The target is a Dabb family protein from Actinomycetospora, possibly just one domain of it: MSVTHVVTFTWVEGTTPETVENIRARLQGWIDRGEGLDGLTAWHGGSDLGLAAGNAAFGVSATCVDRAAYVRYRDHPEHRAIISEHIAPHIATRSAVQFEHAS

The starting binder is a nanobody (VHH): QVQLQESGGGLVQAGGSLRLSCAASGYSFFLLDMGWYRQAPGKEREFVAAILPHGSTKYADSVKGRFTISRDNAKNTVYLQMNSLKPEDTAVYYCAATENSGRPPDYWGQGTQVTVSS

The site spans a helical stretch of the target, roughly Arg74 to Pro89, and a strand from Ala92 to Ala96, with loop residues Val12 and Ile91 nearby. The nanobody's CDR1 lies mainly against the helical part, CDR2 meets the loops, and CDR3 runs along the strand. Numbering is sequential along each chain, not by an antibody scheme. The structures and binding effects here are a model's predictions, plausible perhaps, but never measured.

The first mutant has isoleucine in place of Leu31 in CDR1 and arginine in place of Asn100 in CDR3, and computed binding drops sharply. Leu31 rests against the target's Ile83 and Arg94, while Asn100 touches its Ser95 and hydrogen bonds to the Ala96 backbone. The mutant finds no reliable pose, and either mutation could be responsible.

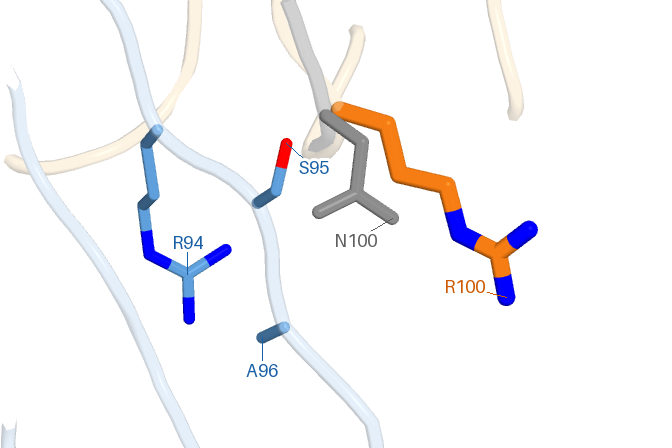
Arginine in place of Asn100, laid onto the earlier pose near Arg94, Ser95 and Ala96, with the old side chain gray, the new one orange and the target blue. In every panel, a dashed line is a polar contact in that particular model; the description keeps to bonds found in a majority of the models.

With alanine in place of Ser101 and leucine in place of Gly102, both in CDR3, the nanobody comes out far behind in the prediction. Ser101 sits against the target's Thr93 and bonds to the Arg94 backbone through both its own backbone and its hydroxyl, whereas Gly102 has no lasting contact. Alanine lacks that hydroxyl and leucine restricts the loop, either of which might explain why the placement becomes uncertain.

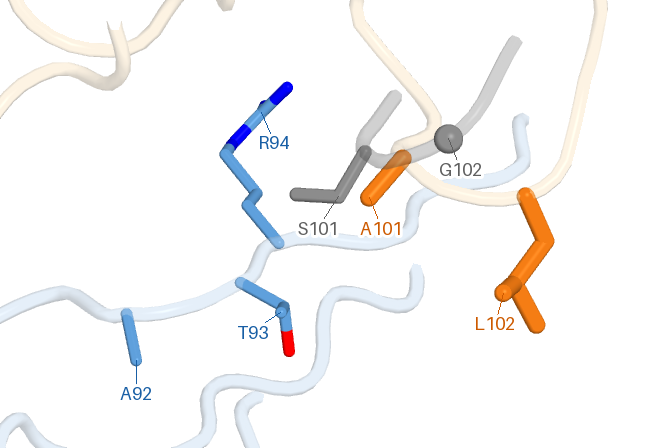
Alanine in place of Ser101 and leucine in place of Gly102, beside the target's Ala92, Thr93 and Arg94.

Tyrosine in place of Leu31, together with tyrosine in place of Pro53 in CDR2, sends computed binding far down. The proline only grazes the target's Ala88, but the leucine already fits against Ile83 and Arg94. Two aromatic rings may be too bulky here, though no dependable pose shows it.

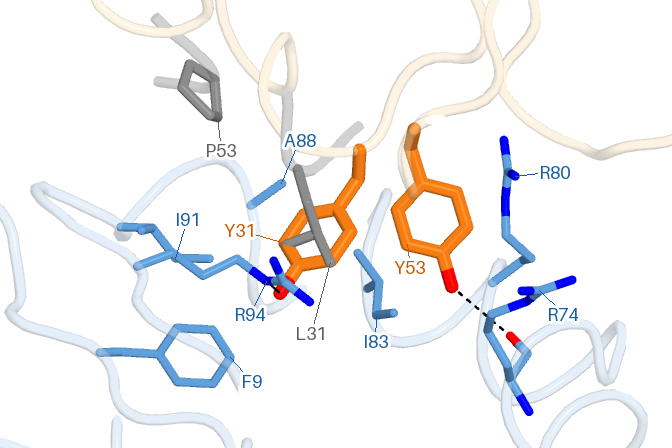
Tyrosines in place of Leu31 and Pro53, with target residues including Ile83, Ala88, Ile91 and Arg94.

Aspartate in place of Tyr27 in CDR1 comes out behind in the prediction. Like the tyrosine, it lies against the target's Arg74, and it adds a salt bridge there. However, it also brings a negative charge close to the target's Asp75. That repulsion, plus the cost of stripping water from a carboxylate, probably outweighs the new bridge.

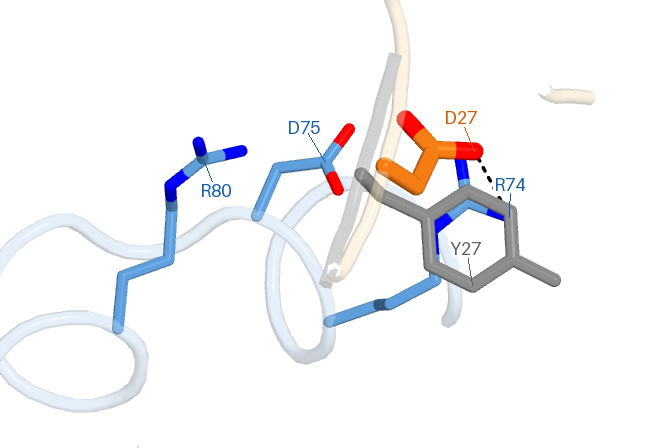
Aspartate in place of Tyr27, near the target's Arg74, Asp75 and Arg80.

Computed binding falls steeply with glutamine in place of Phe30 in CDR1 and isoleucine in place of Ser101. The ring that leans on the target's Ser84 turns polar, and the hydroxyl that bonds to its Arg94 backbone gives way to a branched hydrocarbon. The model cannot settle on a pose, and the two effects are inseparable.

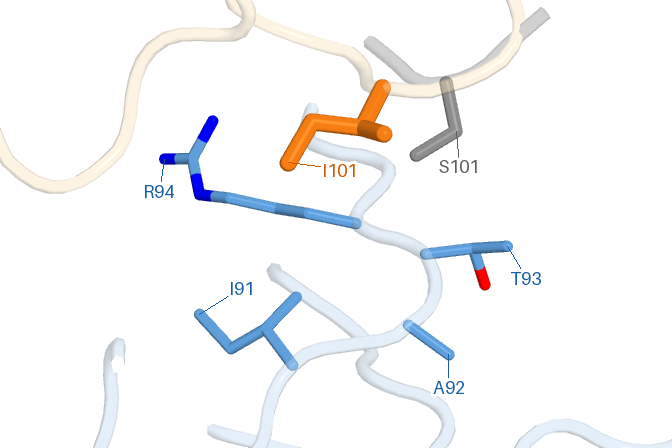
Isoleucine in place of Ser101, beside the target's Ile91 to Arg94.

Histidine in place of Leu52 in CDR2, with asparagine in place of Ser101, lands far behind in the prediction. Leu52 merely brushes the target's Ala92. Asparagine can hydrogen bond, but it may reach too far to copy serine's bond to Arg94. With no trustworthy pose, that remains a guess.

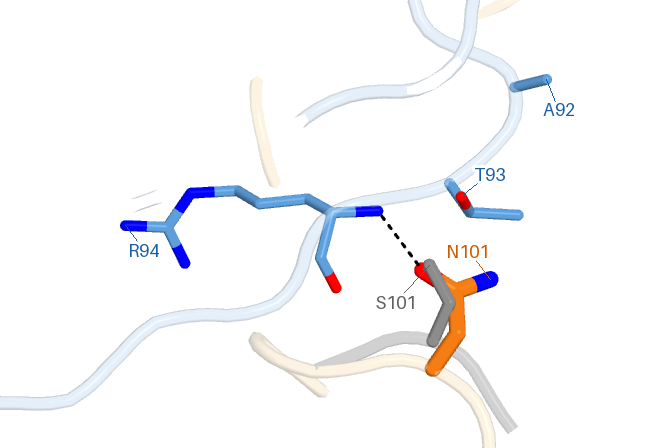
Asparagine in place of Ser101, beside the target's Ala92, Thr93 and Arg94.

With serine in place of Gly26 in CDR1 and asparagine in place of His54 in CDR2, computed binding goes up, making this the best design so far. Neither residue at 26 holds onto the target. Asn54 keeps the histidine's contacts with the target's Val12 and Pro89 and its hydrogen bond to the Ile91 backbone. Meanwhile the binder's Tyr27 shifts from Arg74 to Asp75, and its backbone bonds to Arg80. That reseating may be the benefit, but neither mutation can claim it alone.

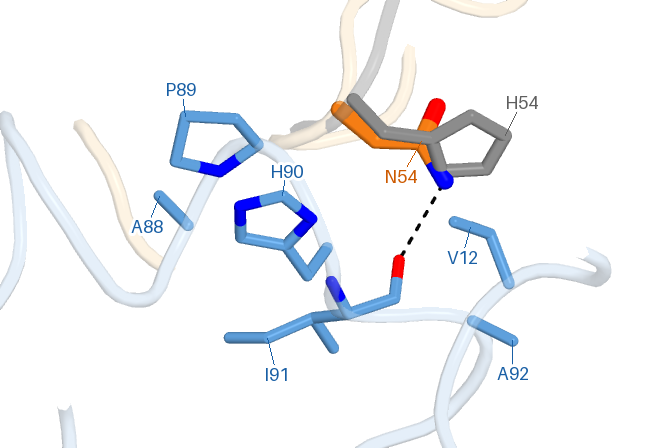
Asparagine in place of His54, with target residues including Val12, Pro89 and Ile91.

Building on that design, isoleucine in place of Leu52 and arginine in place of Pro53 lower computed binding greatly. The old residues only skim the target's Ala92 and Ala88, and the mutant has no convincing pose. A positive charge may be unwelcome beside the nonpolar Ala88 and Ile91.

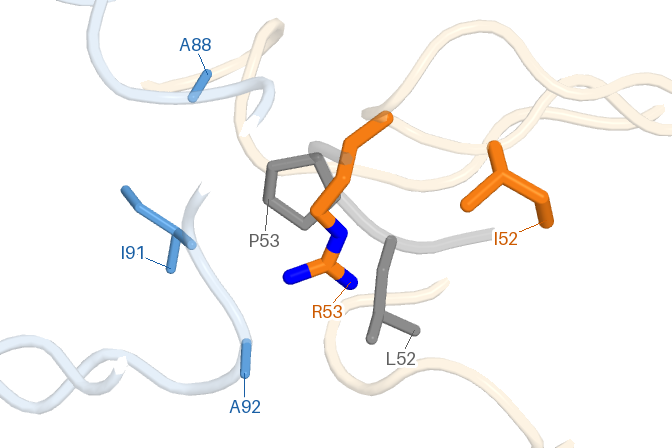
Isoleucine in place of Leu52 and arginine in place of Pro53, near the target's Ala88, Ile91 and Ala92.

Arginine in place of Leu31, on its own, puts the mutant far behind in the prediction. A nonpolar side chain touching the target's Ile83 and Arg94 becomes a positive one, and the pose is no longer reliable. Charge repulsion is plausible, but since the isoleucine and tyrosine mutants also fare badly, albeit with second mutations, leucine's shape may matter too.

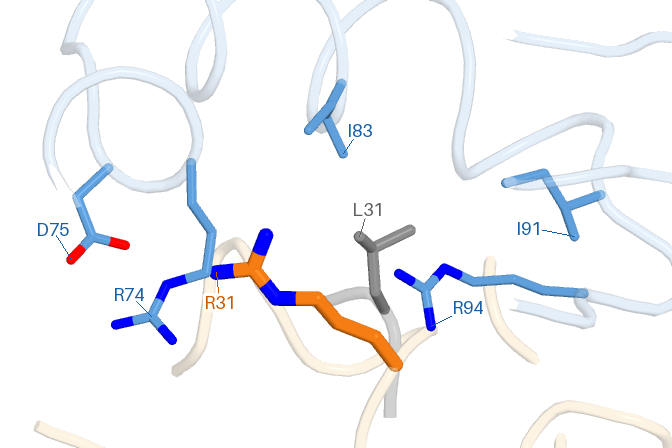
Arginine in place of Leu31, with target residues including Ile83 and Arg94.

Phenylalanine in place of Leu52 and isoleucine in place of Pro53 come out ahead in the prediction, and both are carried forward. Phe52 has no persistent target contact, but Ile53 nestles against the target's Ala88, Ile91 and Arg94, where proline hardly reaches Ala88. Filling that largely nonpolar patch is a likely reason, although the mutations are not tested apart. The gain comes despite the binder's Glu99 losing its salt bridge to Arg94.

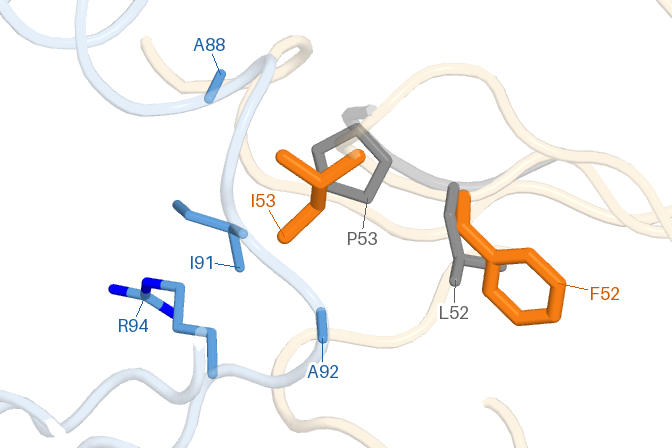
Phenylalanine in place of Leu52 and isoleucine in place of Pro53, near the target's Ala88, Ile91, Ala92 and Arg94.

Aspartate in place of Glu99 and arginine in place of Asn100, both in CDR3, bring computed binding far below the best design so far. Glu99's backbone bond to the target's Arg94 disappears, as does Asn100's hold on Ser95 and Ala96, and both replacements just graze Arg94. The binder's Leu31, Ile53 and Asn54 also lose contacts, suggesting that disturbing CDR3 loosens the whole interface.

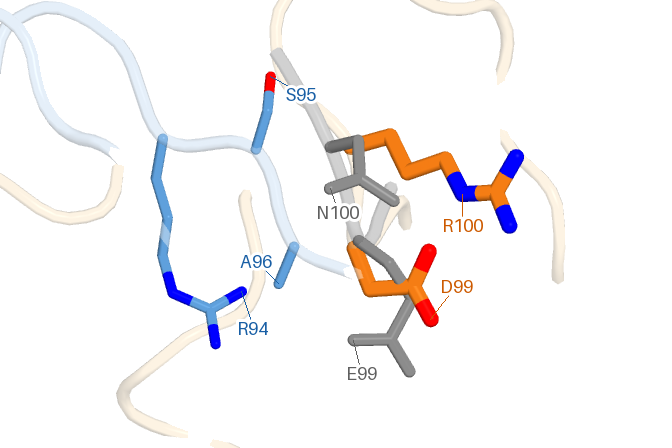
Aspartate in place of Glu99 and arginine in place of Asn100, beside the target's Arg94, Ser95 and Ala96.

Proline in place of Ile53 and histidine in place of Asn54 restore two starting residues, and the mutant trails by a wide margin in the prediction. Histidine makes the same contacts as asparagine, but proline only brushes the target's Ala88 and Pro89, giving up Ile91 and Arg94. This points toward the packing at 53, without isolating it.

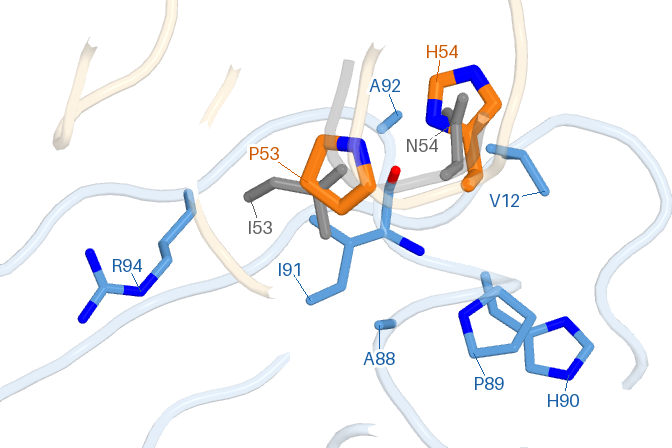
Proline in place of Ile53 and histidine in place of Asn54, with target residues including Ala88, Pro89, Ile91 and Arg94.

Arginine in place of Ser101 alone cuts computed binding drastically. Serine's close fit against the target's Thr93 and Arg94 gives way to an uncertain pose. Together with the alanine, isoleucine and asparagine mutants, this suggests that the position needs both small size and a hydroxyl.

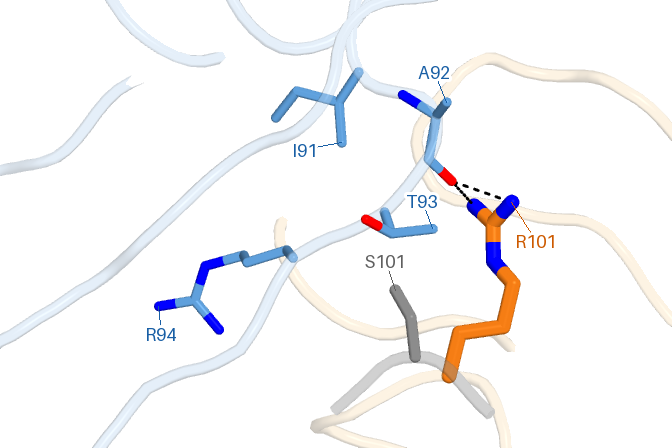
Arginine in place of Ser101, beside the target's Ile91 to Arg94.

With leucine in place of Asn100, computed binding goes far down and no stable placement emerges. Leucine is similar in size, but cannot make the side-chain hydrogen bond to the target's Ala96 backbone. A short polar group appears to be needed, which also fits the mutants carrying the much longer arginine.

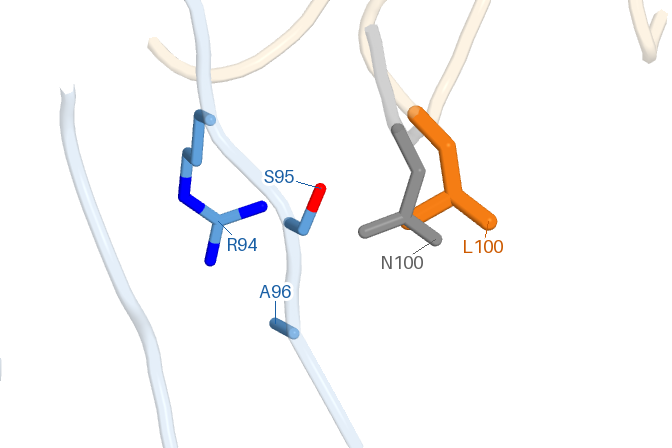
Leucine in place of Asn100, beside the target's Arg94, Ser95 and Ala96.

Valine in place of Phe30 raises computed binding and gives a new best design so far. Phenylalanine by now touches the target's Arg80, Ile83 and Ser84, and valine keeps those contacts. The nanobody's framework joins in, with the Asn73 backbone and Asn76 side chain bonding to Arg80, and Glu99 regains its salt bridge to Arg94. The smaller side chain presumably lets the binder sit closer to the helix.

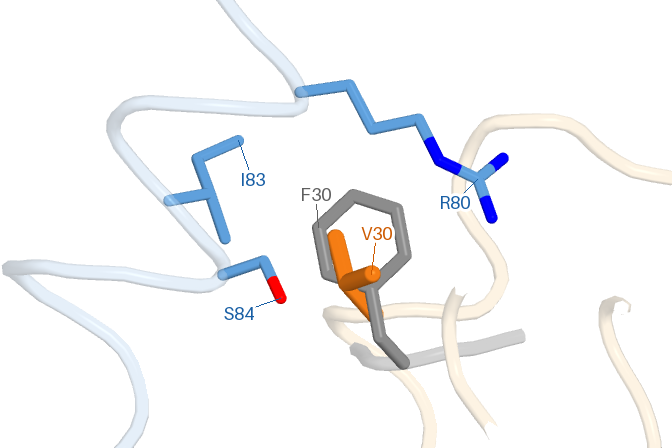
Valine in place of Phe30, against the target's Arg80, Ile83 and Ser84.

Glutamine in place of Ser28 in CDR1, with glutamate in place of Ser101, comes out far behind in the prediction. Ser28 scarcely reaches the target's Arg74 and Asp75, whereas glutamine lies against Arg74 and bonds to its backbone. Glu101 keeps the Thr93 contact and the backbone pairing with Arg94, but lacks serine's side-chain bond. The binder also loses the Glu99 salt bridge, Val30's contact with Arg80 and Asn100's with Ser95. Any gain in CDR1 seems too small to offset these losses.

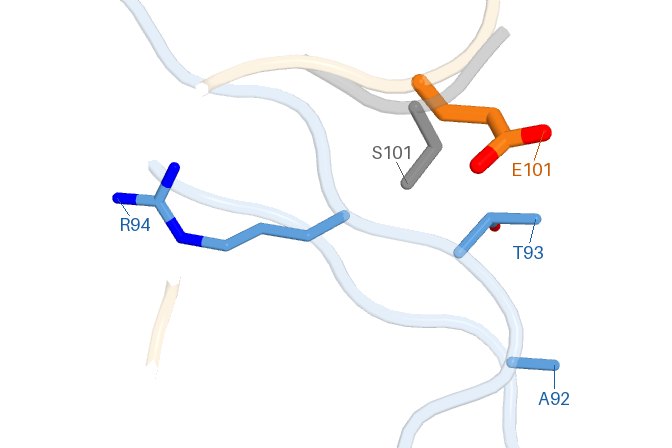
Glutamate in place of Ser101, beside the target's Ala92, Thr93 and Arg94.

Computed binding goes down with alanine in place of Val30 and leucine in place of Ile53. Alanine keeps only the target's Ser84, letting go of Arg80 and Ile83, and leucine holds Ala88 and Ile91 but misses Arg94. The binder's Asn73 hydrogen bond and Glu99 salt bridge vanish too. Both positions probably pack less fully, though their shares are unknown.

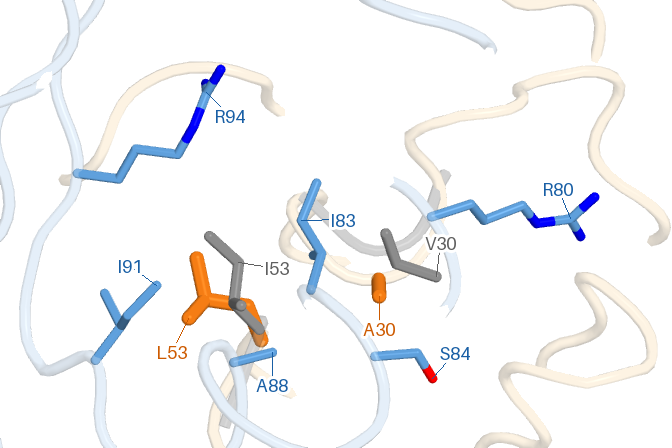
Alanine in place of Val30 and leucine in place of Ile53, with the target's Arg80, Ile83, Ser84, Ala88, Ile91 and Arg94.

The best design overall carries Ser26, Val30, Phe52, Ile53 and Asn54. It comes out far ahead of the start in the prediction, with a confidently modelled interface: QVQLQESGGGLVQAGGSLRLSCAASSYSFVLLDMGWYRQAPGKEREFVAAIFINGSTKYADSVKGRFTISRDNAKNTVYLQMNSLKPEDTAVYYCAATENSGRPPDYWGQGTQVTVSS

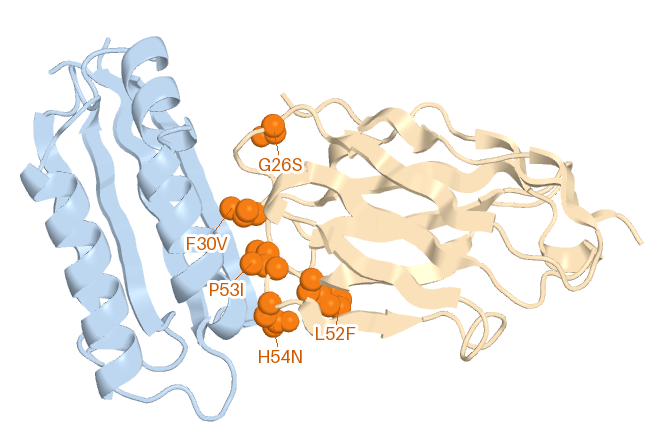
The final complex, with the target pale blue, the binder pale orange and the side chains that differ from the start as orange spheres.

For this target, the predictions favor leaving CDR3's grip on the strand intact: Glu99 paired with the target's Arg94, and the short polar Asn100 and Ser101 bonding to the backbones of Ala96 and Arg94. Beside that, they favor modest aliphatic side chains, with Val30 on the target's helix, Leu31 against Ile83 and Arg94, and Ile53 on Ala88, Ile91 and Arg94. The binder's position 54 suits a polar group that bonds to the Ile91 backbone, while Tyr27 and the framework asparagines hold the target's Arg80. They argue against replacing Asn100 or Ser101, against arginine at 31 or an acid at 27, and, less certainly, against charge or aromatic bulk at 53 and shrinking position 30 to alanine.